# Designing an antibody against BamE

The target is the beta-barrel assembly machine subunit BamE from Ferrimonas.

Target sequence: MRWMGITVAALLLLSGCSRITQDNYDKLELGMSKADVEAVIGRADDCSGSMGTETCVWGTDQRQIKVGFAADRAMLFTHKGL

Starting antibody Fv, with each chain numbered sequentially: VH: QVQLQESGPGLVAPSQSLSITCTVSGFSLTRNIVNWVRQPPGKGLEWLGMIFRDGGTMYNSALKSRLSISKDNSKSQVFLKMNSLHTDDTARYYCARVYDRYMDYWGQGTTVTVSS VL: DIVLTQSPASLSASVGETVTITCRASGNAYNNVAWYQQKQGKSPQLLVYYADNLEDGVPSRFSGSGSGTQYSLKINSLQPDDFGSYYCQHGGIDMWTFGGGTKLEIK

Backbone model:
């Protein structure tokens, strides 16, 4: 039961749990809202910013996407380890 | 085939307004972002602003009070308007397609001279 | 806002030489750096995007590199057609900026 559950969970992780991928990064476009970005790559792990700008991070130090927003428009994109 | 072509007034007097039309073909303005860039004679490139797919805009903060960018998606046209012209606004004006995260196609540019 | 400092401002080199043009950003540009070539009287043309990706149709003697605050365009085995001006560009959160340009003259 638990070992078969681990196998099913691993398959589910491969099929949809990790949205921090090169293919999904390539779908991101200038001018997307934060909501539009999150629809592609999932909820941001951490966001910070001031005065109408916001930078959000997805993933880990080894495998991540960063997106910078101005007035809820995605304007700066970086990725690492994808 | 992607093309952009600028059309402007050539000569304009100071304190007047500049209007430039960018006509595009080979891509849709509902799916693409367009930048405006200028180049004073013998000088470097200066970003002016962009118009997003939805018609929203972003401007160079130093020029924001004088700039207006708009478009007509059905005519495949993007418009640049700049008010309160100075002789320093003399430049070649370009429109360029933003694709993904860079400018992959540029128009040939149109020269605008601001002079009495 | 990121300020881009291009170096050198001008450069003379012979056909067959290798040259490197640099672009220093005032803060981390996160590889959001592109390089453009502008031949005299012509529009800019994209050479390199995202620091090190060569645009389709650009000769392989061009290459980009860098990260953080330091970026470079390298031209191996210069050809007569390579003369003109070169610009780096950064797309920032609320401002897009260009370097001051490098004028490349072929001896």
């Amino acid at each position: 039961m638990r070992w078969m559950g681990i196998t099913v969970a691993a398959l589910l992780l491969l099929s949809g749990c990790s949205r921090i991928t090169q293919d999904n990064y390539d779908k991101l476009e200038l001018g997307m809202s934060k909501a539009d970005v999150e629809a592609v790559i999932g909820r941001a792990d951490d966001c910070s910013g001031s005065m109408g700008t916001e930078t959000c991070v997805w993933g880990t130090d080894q495998r991540q996407i960063k997106v910078g927003f101005a007035a809820d428009r995605a304007m700066l994109f970086t990725h690492k380890g994808l | 085939q992607v093309q952009l072509q600028e059309s402007g007034p050539g000569l304009v007097a100071p304190s007047q307004s500049l209007s430039i039309t960018c006509t595009v073909s080979g891509f849709s303005l509902t799916r693409n972002i367009v930048n405006w860039v200028r180049q004073p004679p013998g000088k470097g490139l200066e970003w002016l602003g962009m118009i997003f797919r939805d018609g929203g805009t972003m401007y160079n903060s130093a020029l924001k009070s004088r700039l207006s960018i708009s478009k007509d998606n059905s005519k495949s046209q993007v418009f640049l308007k700049m008010n309160s012209l100075h002789t320093d606004d003399t430049a070649r004006y370009y429109c360029a397609r933003v694709y993904d995260r860079y400018m992959d196609y540029w128009g040939q540019g149109t020269t605008v001279t601001v002079s009495s | 806002d990121i300020v881009l400092t291009q170096s050198p401002a001008s450069l003379s080199a012979s056909v067959g030489e290798t040259v490197t043009i640099t672009c220093r950003a005032s803060g981390n540009a996160y590889n959001n750096v592109a390089w453009y070539q502008q031949k005299q009287g012509k529009s800019p043309q994209l050479l390199v995007y995202y620091a090190d990706n060569l645009e389709d149709g650009v000769p392989s003697r061009f290459s980009g590199s860098g990260s953080g605050t330091q970026y470079s365009l390298k031209i191996n085995s210069l050809q007569p057609d390579d003369f003109g001006s070169y610009y780096c560009q950064h797309g920032g959160i609320d401002m897009w900026t260009f370097g001051g340009g490098t004028k490349l003259e072929i001896k």

All structures and binding outcomes here come from computation, not measurement.

## 1. Heavy-chain R53F and light-chain I93V

Heavy-chain R53 forms a salt bridge with target E29 and hydrogen-bonds to the target's L30 backbone. Light-chain I93 rests on target T53, G68, A70 and L76. How do phenylalanine and valine compare with the starting design, our first reference?

Prediction: A loss. F53 makes neither polar bond, V93 no longer reaches target T53, and two contacts elsewhere disappear. The missing salt bridge is a plausible cause, though either mutation could contribute.

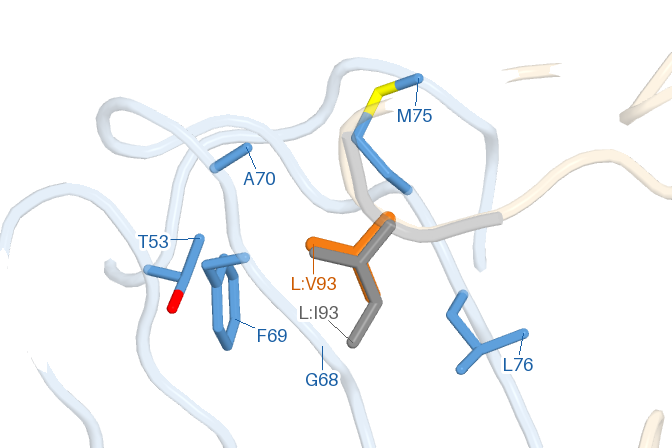
Light-chain I93V near target G68, A70 and L76, with the old binder laid onto the new pose (old side chain gray, new orange, target blue). Dashes in these pictures mark polar contacts in a single prediction; only those that persist from model to model count as bonds in the text.

## 2. Heavy-chain I33L and D54Q

Heavy-chain I33 lies against target L30, and heavy-chain D54 pairs with target R73. What happens with a leucine and a neutral glutamine?

Prediction: A large loss. L33 only grazes target L30, and Q54 finds no steady partner. Poorer packing and the lost charge pair may both matter.

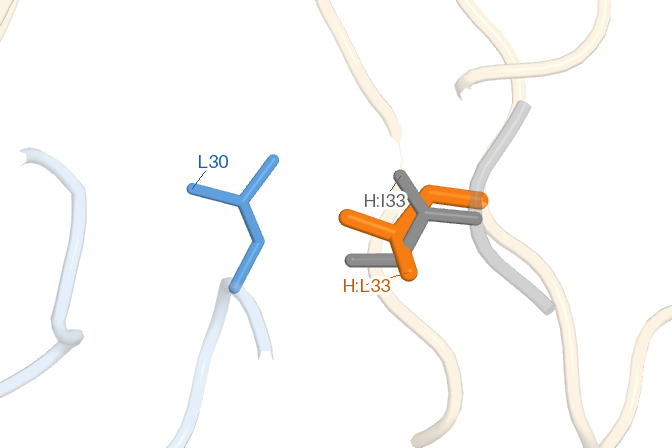
Heavy-chain I33L beside target L30.

## 3. Heavy-chain F52G, R53L and D100F, and light-chain N32S

Heavy-chain F52 covers target G31, R73 and M75, R53 bonds to target E29 and L30, and D100 brushes target L30. Light-chain N32 touches target L76 and hydrogen-bonds to the target's F77 backbone. What does replacing all four do?

Prediction: The mutant is a far poorer predicted binder. It has no reliable pose, so its contacts cannot be read. Removing both a ring and a salt bridge from CDR-H2 may be responsible.

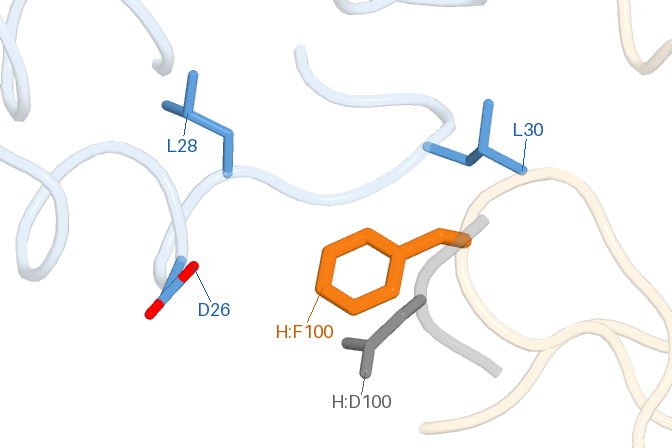
Heavy-chain D100F near target D26, L28 and L30, with the mutant laid onto the reference pose.

## 4. Heavy-chain F52Q

Here only the heavy-chain ring over target G31, R73 and M75 changes. How does glutamine fare?

Prediction: The predicted effect is strongly negative. Q52 keeps only target R73, and light-chain W96 loses target L30. A flexible, polar side chain probably cannot replace the ring's broad nonpolar face.

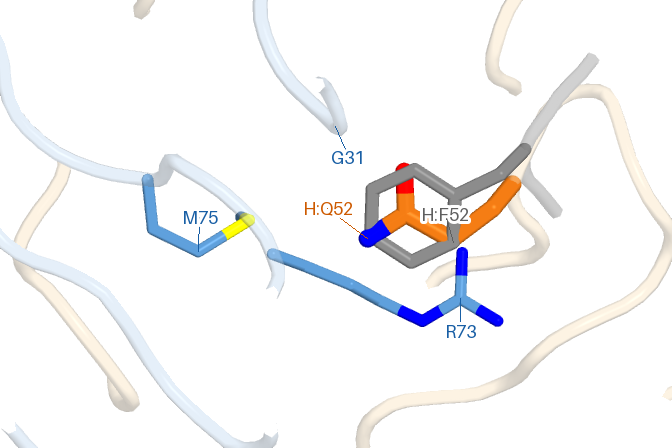
Heavy-chain F52Q with target G31, R73 and M75.

## 5. Heavy-chain I33R and light-chain N32D

Heavy-chain I33 meets target L30, while light-chain N32 meets target L76 and F77. What if both become charged?

Prediction: A large loss, with no dependable pose. Burying charge against nonpolar residues is costly, which could explain the result at either position.

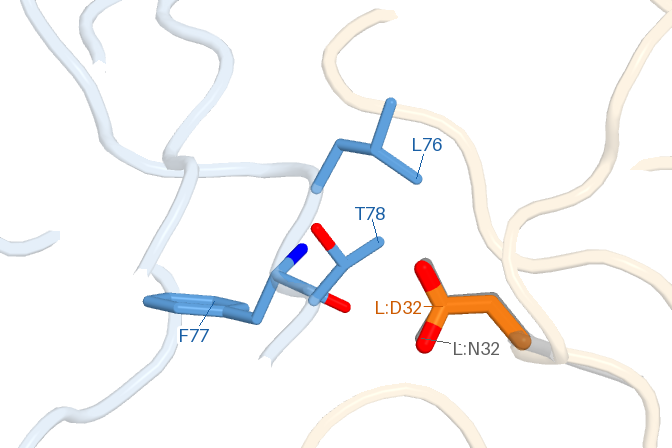
Light-chain N32D near target L76, F77 and T78, with the mutant laid onto the reference pose.

## 6. Light-chain N32A

Alanine removes the light-chain amide that bonds to the target's F77 backbone beside L76. How much does that matter?

Prediction: Essentially no change, and the reference stays. A32 lacks the bond and hardly reaches target L76, so the asparagine seems to contribute little overall.

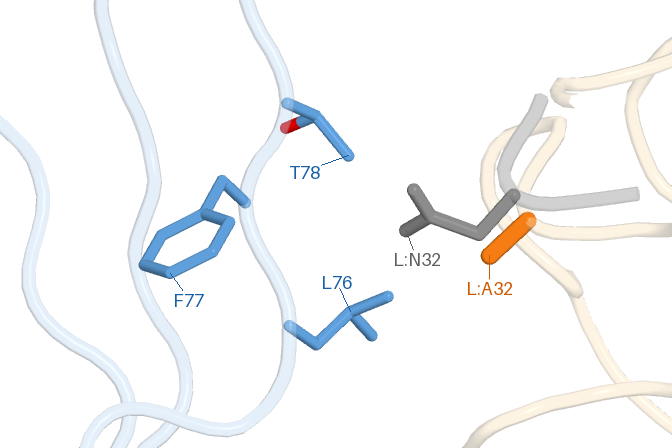
Light-chain N32A with target L76, F77 and T78.

## 7. Heavy-chain R101K and light-chain D94M

Heavy-chain R101 leans on target F77, and light-chain D94 skims target T53 and A70. What do lysine and methionine bring?

Prediction: A gain, and this mutant becomes the reference. K101 keeps target F77, while M94 settles against target T53. An uncharged side chain may suit that spot better, although the two mutations are not separated.

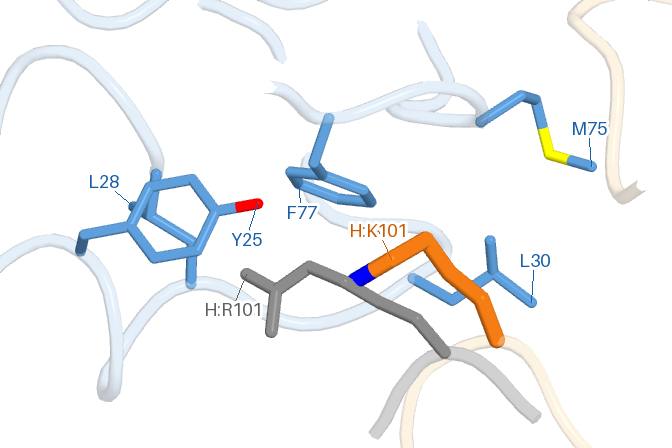
Heavy-chain R101K with target Y25, L28, L30, M75 and F77.

## 8. Heavy-chain K101R and light-chain M94S

Heavy-chain K101, on target F77, returns to arginine, and light-chain M94, on target T53, shrinks to serine. Where does that leave the design?

Prediction: About level with the reference, which is retained. R101 still meets target F77, and S94 makes only glancing contact. This suggests that the previous gain owed more to removing the aspartate than to methionine's packing.

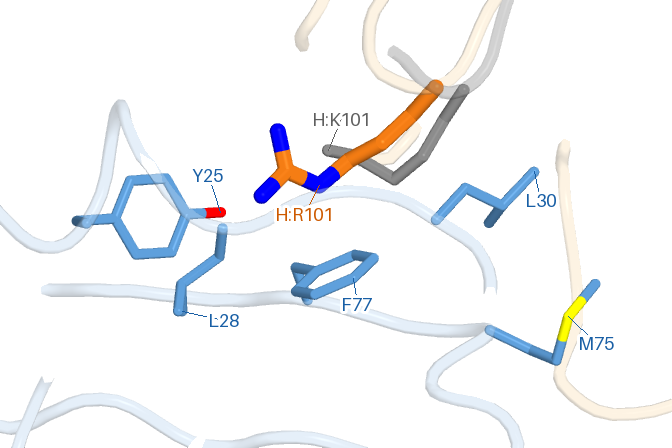
Heavy-chain K101R with target Y25, L28, L30, M75 and F77.

## 9. Heavy-chain F52I

Isoleucine is nonpolar, like the heavy-chain phenylalanine spanning target G31, R73 and M75. How do they compare?

Prediction: The mutant is a much poorer predicted binder. Like glutamine, I52 reaches only target R73. The ring's size and flat shape appear to matter beyond hydrophobicity alone.

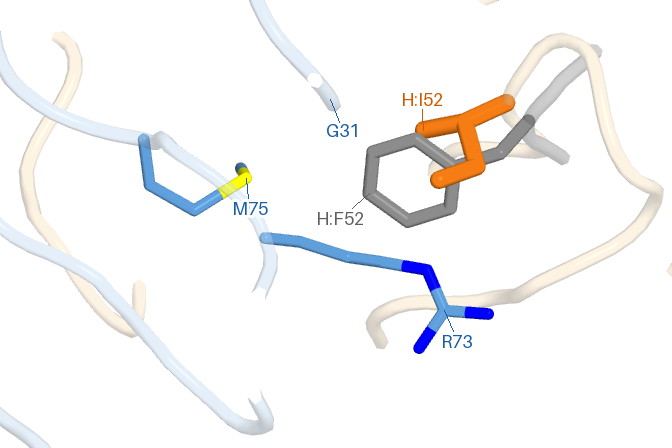
Heavy-chain F52I with target G31, R73 and M75.

## 10. Light-chain Y30F and N32S

Light-chain Y30 sits on target T78, and N32 contacts target L76 and F77. What follows from dropping the tyrosine's hydroxyl and shortening the asparagine?

Prediction: The predicted effect is neutral, so the reference stands. F30 still covers target T78, while S32 makes little contact. Neither the hydroxyl nor the amide seems essential.

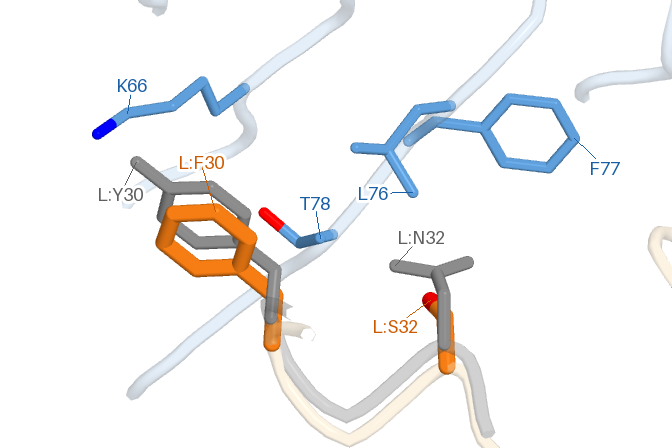
Light-chain Y30F and N32S with target K66, L76, F77 and T78.

## 11. Heavy-chain M58Q and light-chain M94Y

Heavy-chain M58 touches target M75, and light-chain M94 touches target T53. How do glutamine and tyrosine do in their places?

Prediction: A loss. Both new residues keep the same partners, so the contacts do not explain it.

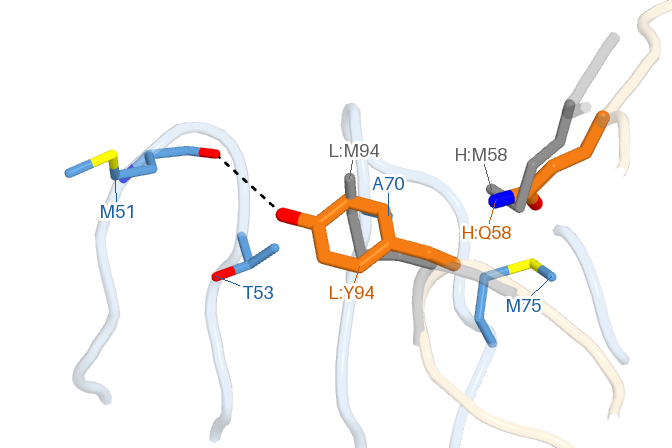
Light-chain M94Y and heavy-chain M58Q with target M51, T53, A70 and M75.

## 12. Heavy-chain R53H, D54Y and D100K, and light-chain G92Y

Heavy-chain R53 and D54 form salt bridges with target E29 and R73. Heavy-chain D100 and light-chain G92 just brush target L30 and M75, respectively. What is the combined effect?

Prediction: A large loss, and the pose is uncertain. Giving up both salt bridges is one likely cause, and crowding at light-chain 92 is another.

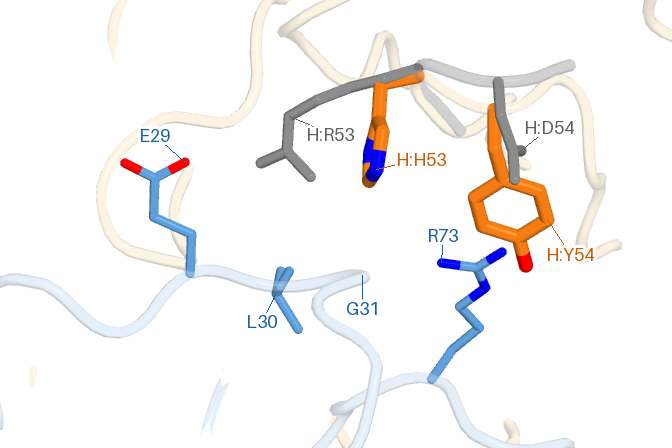
Heavy-chain R53H and D54Y with target E29, L30, G31 and R73.

## 13. Light-chain G92R

Light-chain G92 has no side chain and only faint contact with target M75. What does arginine do here?

Prediction: The predicted effect is strongly negative, and no trustworthy pose emerges. A long, charged side chain probably does not fit this spot.

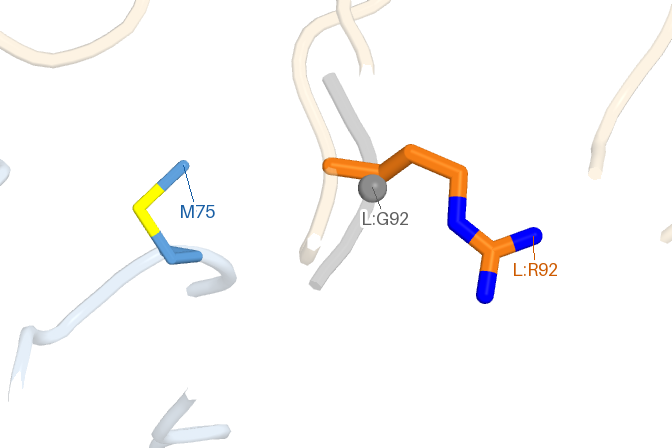
Light-chain G92R beside target M75.

## 14. Heavy-chain D100R

Heavy-chain D100 makes only slight contact with target L30. What comes of reversing its charge?

Prediction: The mutant is a better predicted binder and becomes the reference. R100 lies against target D26 and hydrogen-bonds to its backbone, while its own backbone bonds to that of target L30. Heavy-chain V98 now reaches target L30, and heavy-chain K101 engages target Y25. A positive residue probably suits this acidic stretch, helping CDR-H3 sit closer.

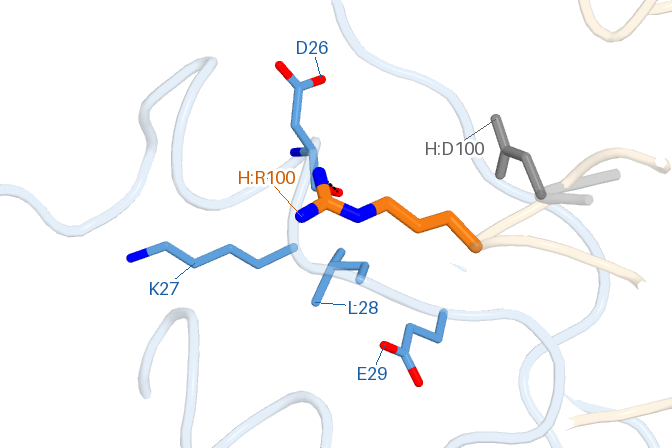
Heavy-chain D100R with target D26, K27, L28 and E29.

## 15. Heavy-chain R53M and K101D

Heavy-chain R53 bonds to target E29 and L30. Heavy-chain K101 hydrogen-bonds to the backbone of target Y25 and L28 and touches target F77. How do methionine and aspartate compare?

Prediction: A loss. Both new residues make little contact, and several contacts with target L30 vanish. Heavy-chain R100 takes over the bonds to target Y25 and L28, apparently without making up the difference.

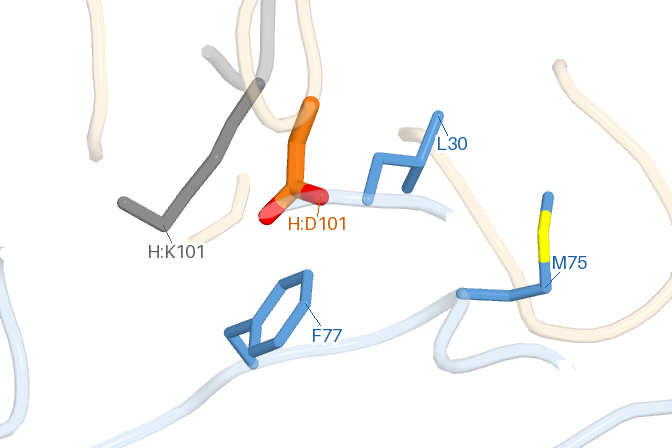
Heavy-chain K101D near target L30, M75 and F77, with the old binder laid onto the new pose.

## 16. Light-chain Y30W, N32F, G92A and I93L

On the light chain, Y30 meets target T78, N32 meets target L76 and F77, G92 grazes target M75, and I93 covers target T53, G68, A70 and L76. What happens when all four change?

Prediction: A gain, giving a new reference. W30 spreads over target T55, K66, L76 and T78, and its backbone bonds to T78. F32 covers target L76 and F77, L93 meets target G68, F69 and L76, and A92 stays marginal. Light-chain Y50 also gains a hydrogen bond to target T78. Broader nonpolar coverage of these strands probably helps, but no single mutation can be credited.

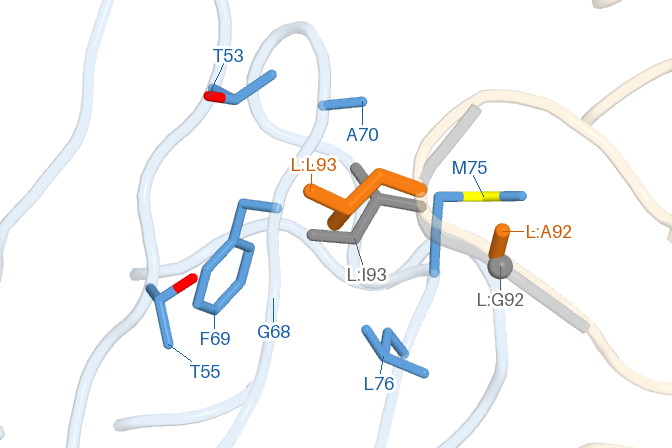
Light-chain I93L and G92A with target residues including G68, F69, M75 and L76.

## 17. Light-chain Y50R

Light-chain Y50 rests on target T78 and H79, hydrogen-bonding to T78 and the H79 backbone. How does arginine fare?

Prediction: The predicted effect is negative. R50 forms a salt bridge with target D26, touches target Y25 and bonds to target H79, but loses target T78. An exposed charge pair may be worth less than the ring's fit.

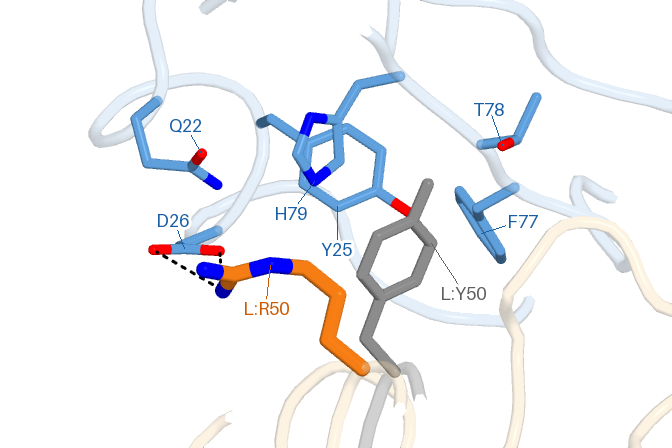
Light-chain Y50R with target residues including Y25, D26, T78 and H79.

## What the predictions favor against BamE

Mutant 16 is the best design and a far better predicted binder than the start. It carries heavy-chain D100R and R101K, and light-chain Y30W, N32F, G92A, I93L and D94M.

Final sequence: VH: QVQLQESGPGLVAPSQSLSITCTVSGFSLTRNIVNWVRQPPGKGLEWLGMIFRDGGTMYNSALKSRLSISKDNSKSQVFLKMNSLHTDDTARYYCARVYRKYMDYWGQGTTVTVSS VL: DIVLTQSPASLSASVGETVTITCRASGNAWNFVAWYQQKQGKSPQLLVYYADNLEDGVPSRFSGSGSGTQYSLKINSLQPDDFGSYYCQHGALMMWTFGGGTKLEIK

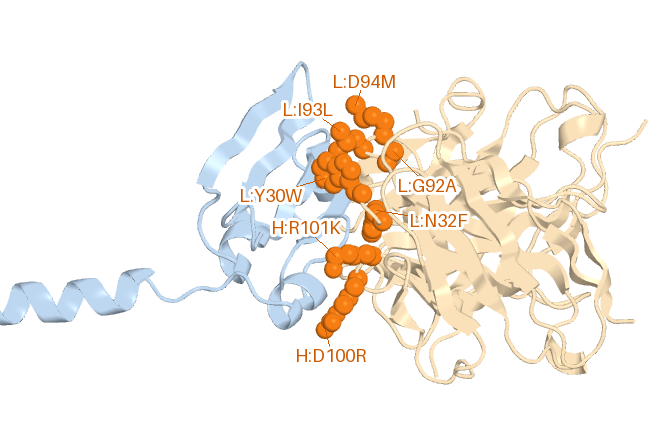
The final complex, with the target pale blue, the binder pale orange and side chains that differ from the start as orange spheres.

The predictions favor nonpolar cover for target L30 and M75, supplied by heavy-chain I33, M50, M58 and V98 and light-chain W96. The clearest requirement is heavy-chain F52, whose ring spans target G31, R73 and M75. Beside it, heavy-chain R53 and D54 complement target E29 and R73, although neither was mutated alone. Basic residues at heavy-chain 100 and 101 suit the target backbone from Y25 to L28.

On the light chain, the models favor aromatic residues at 30, 32 and 50 over target L76 through H79, with an aliphatic residue at 93 and a modest, uncharged one at 94. They argue against removing the heavy-chain F52 ring, placing arginine at light-chain 92 or 50 and, less certainly, breaking the CDR-H2 salt bridges or burying charge against the target's nonpolar patches.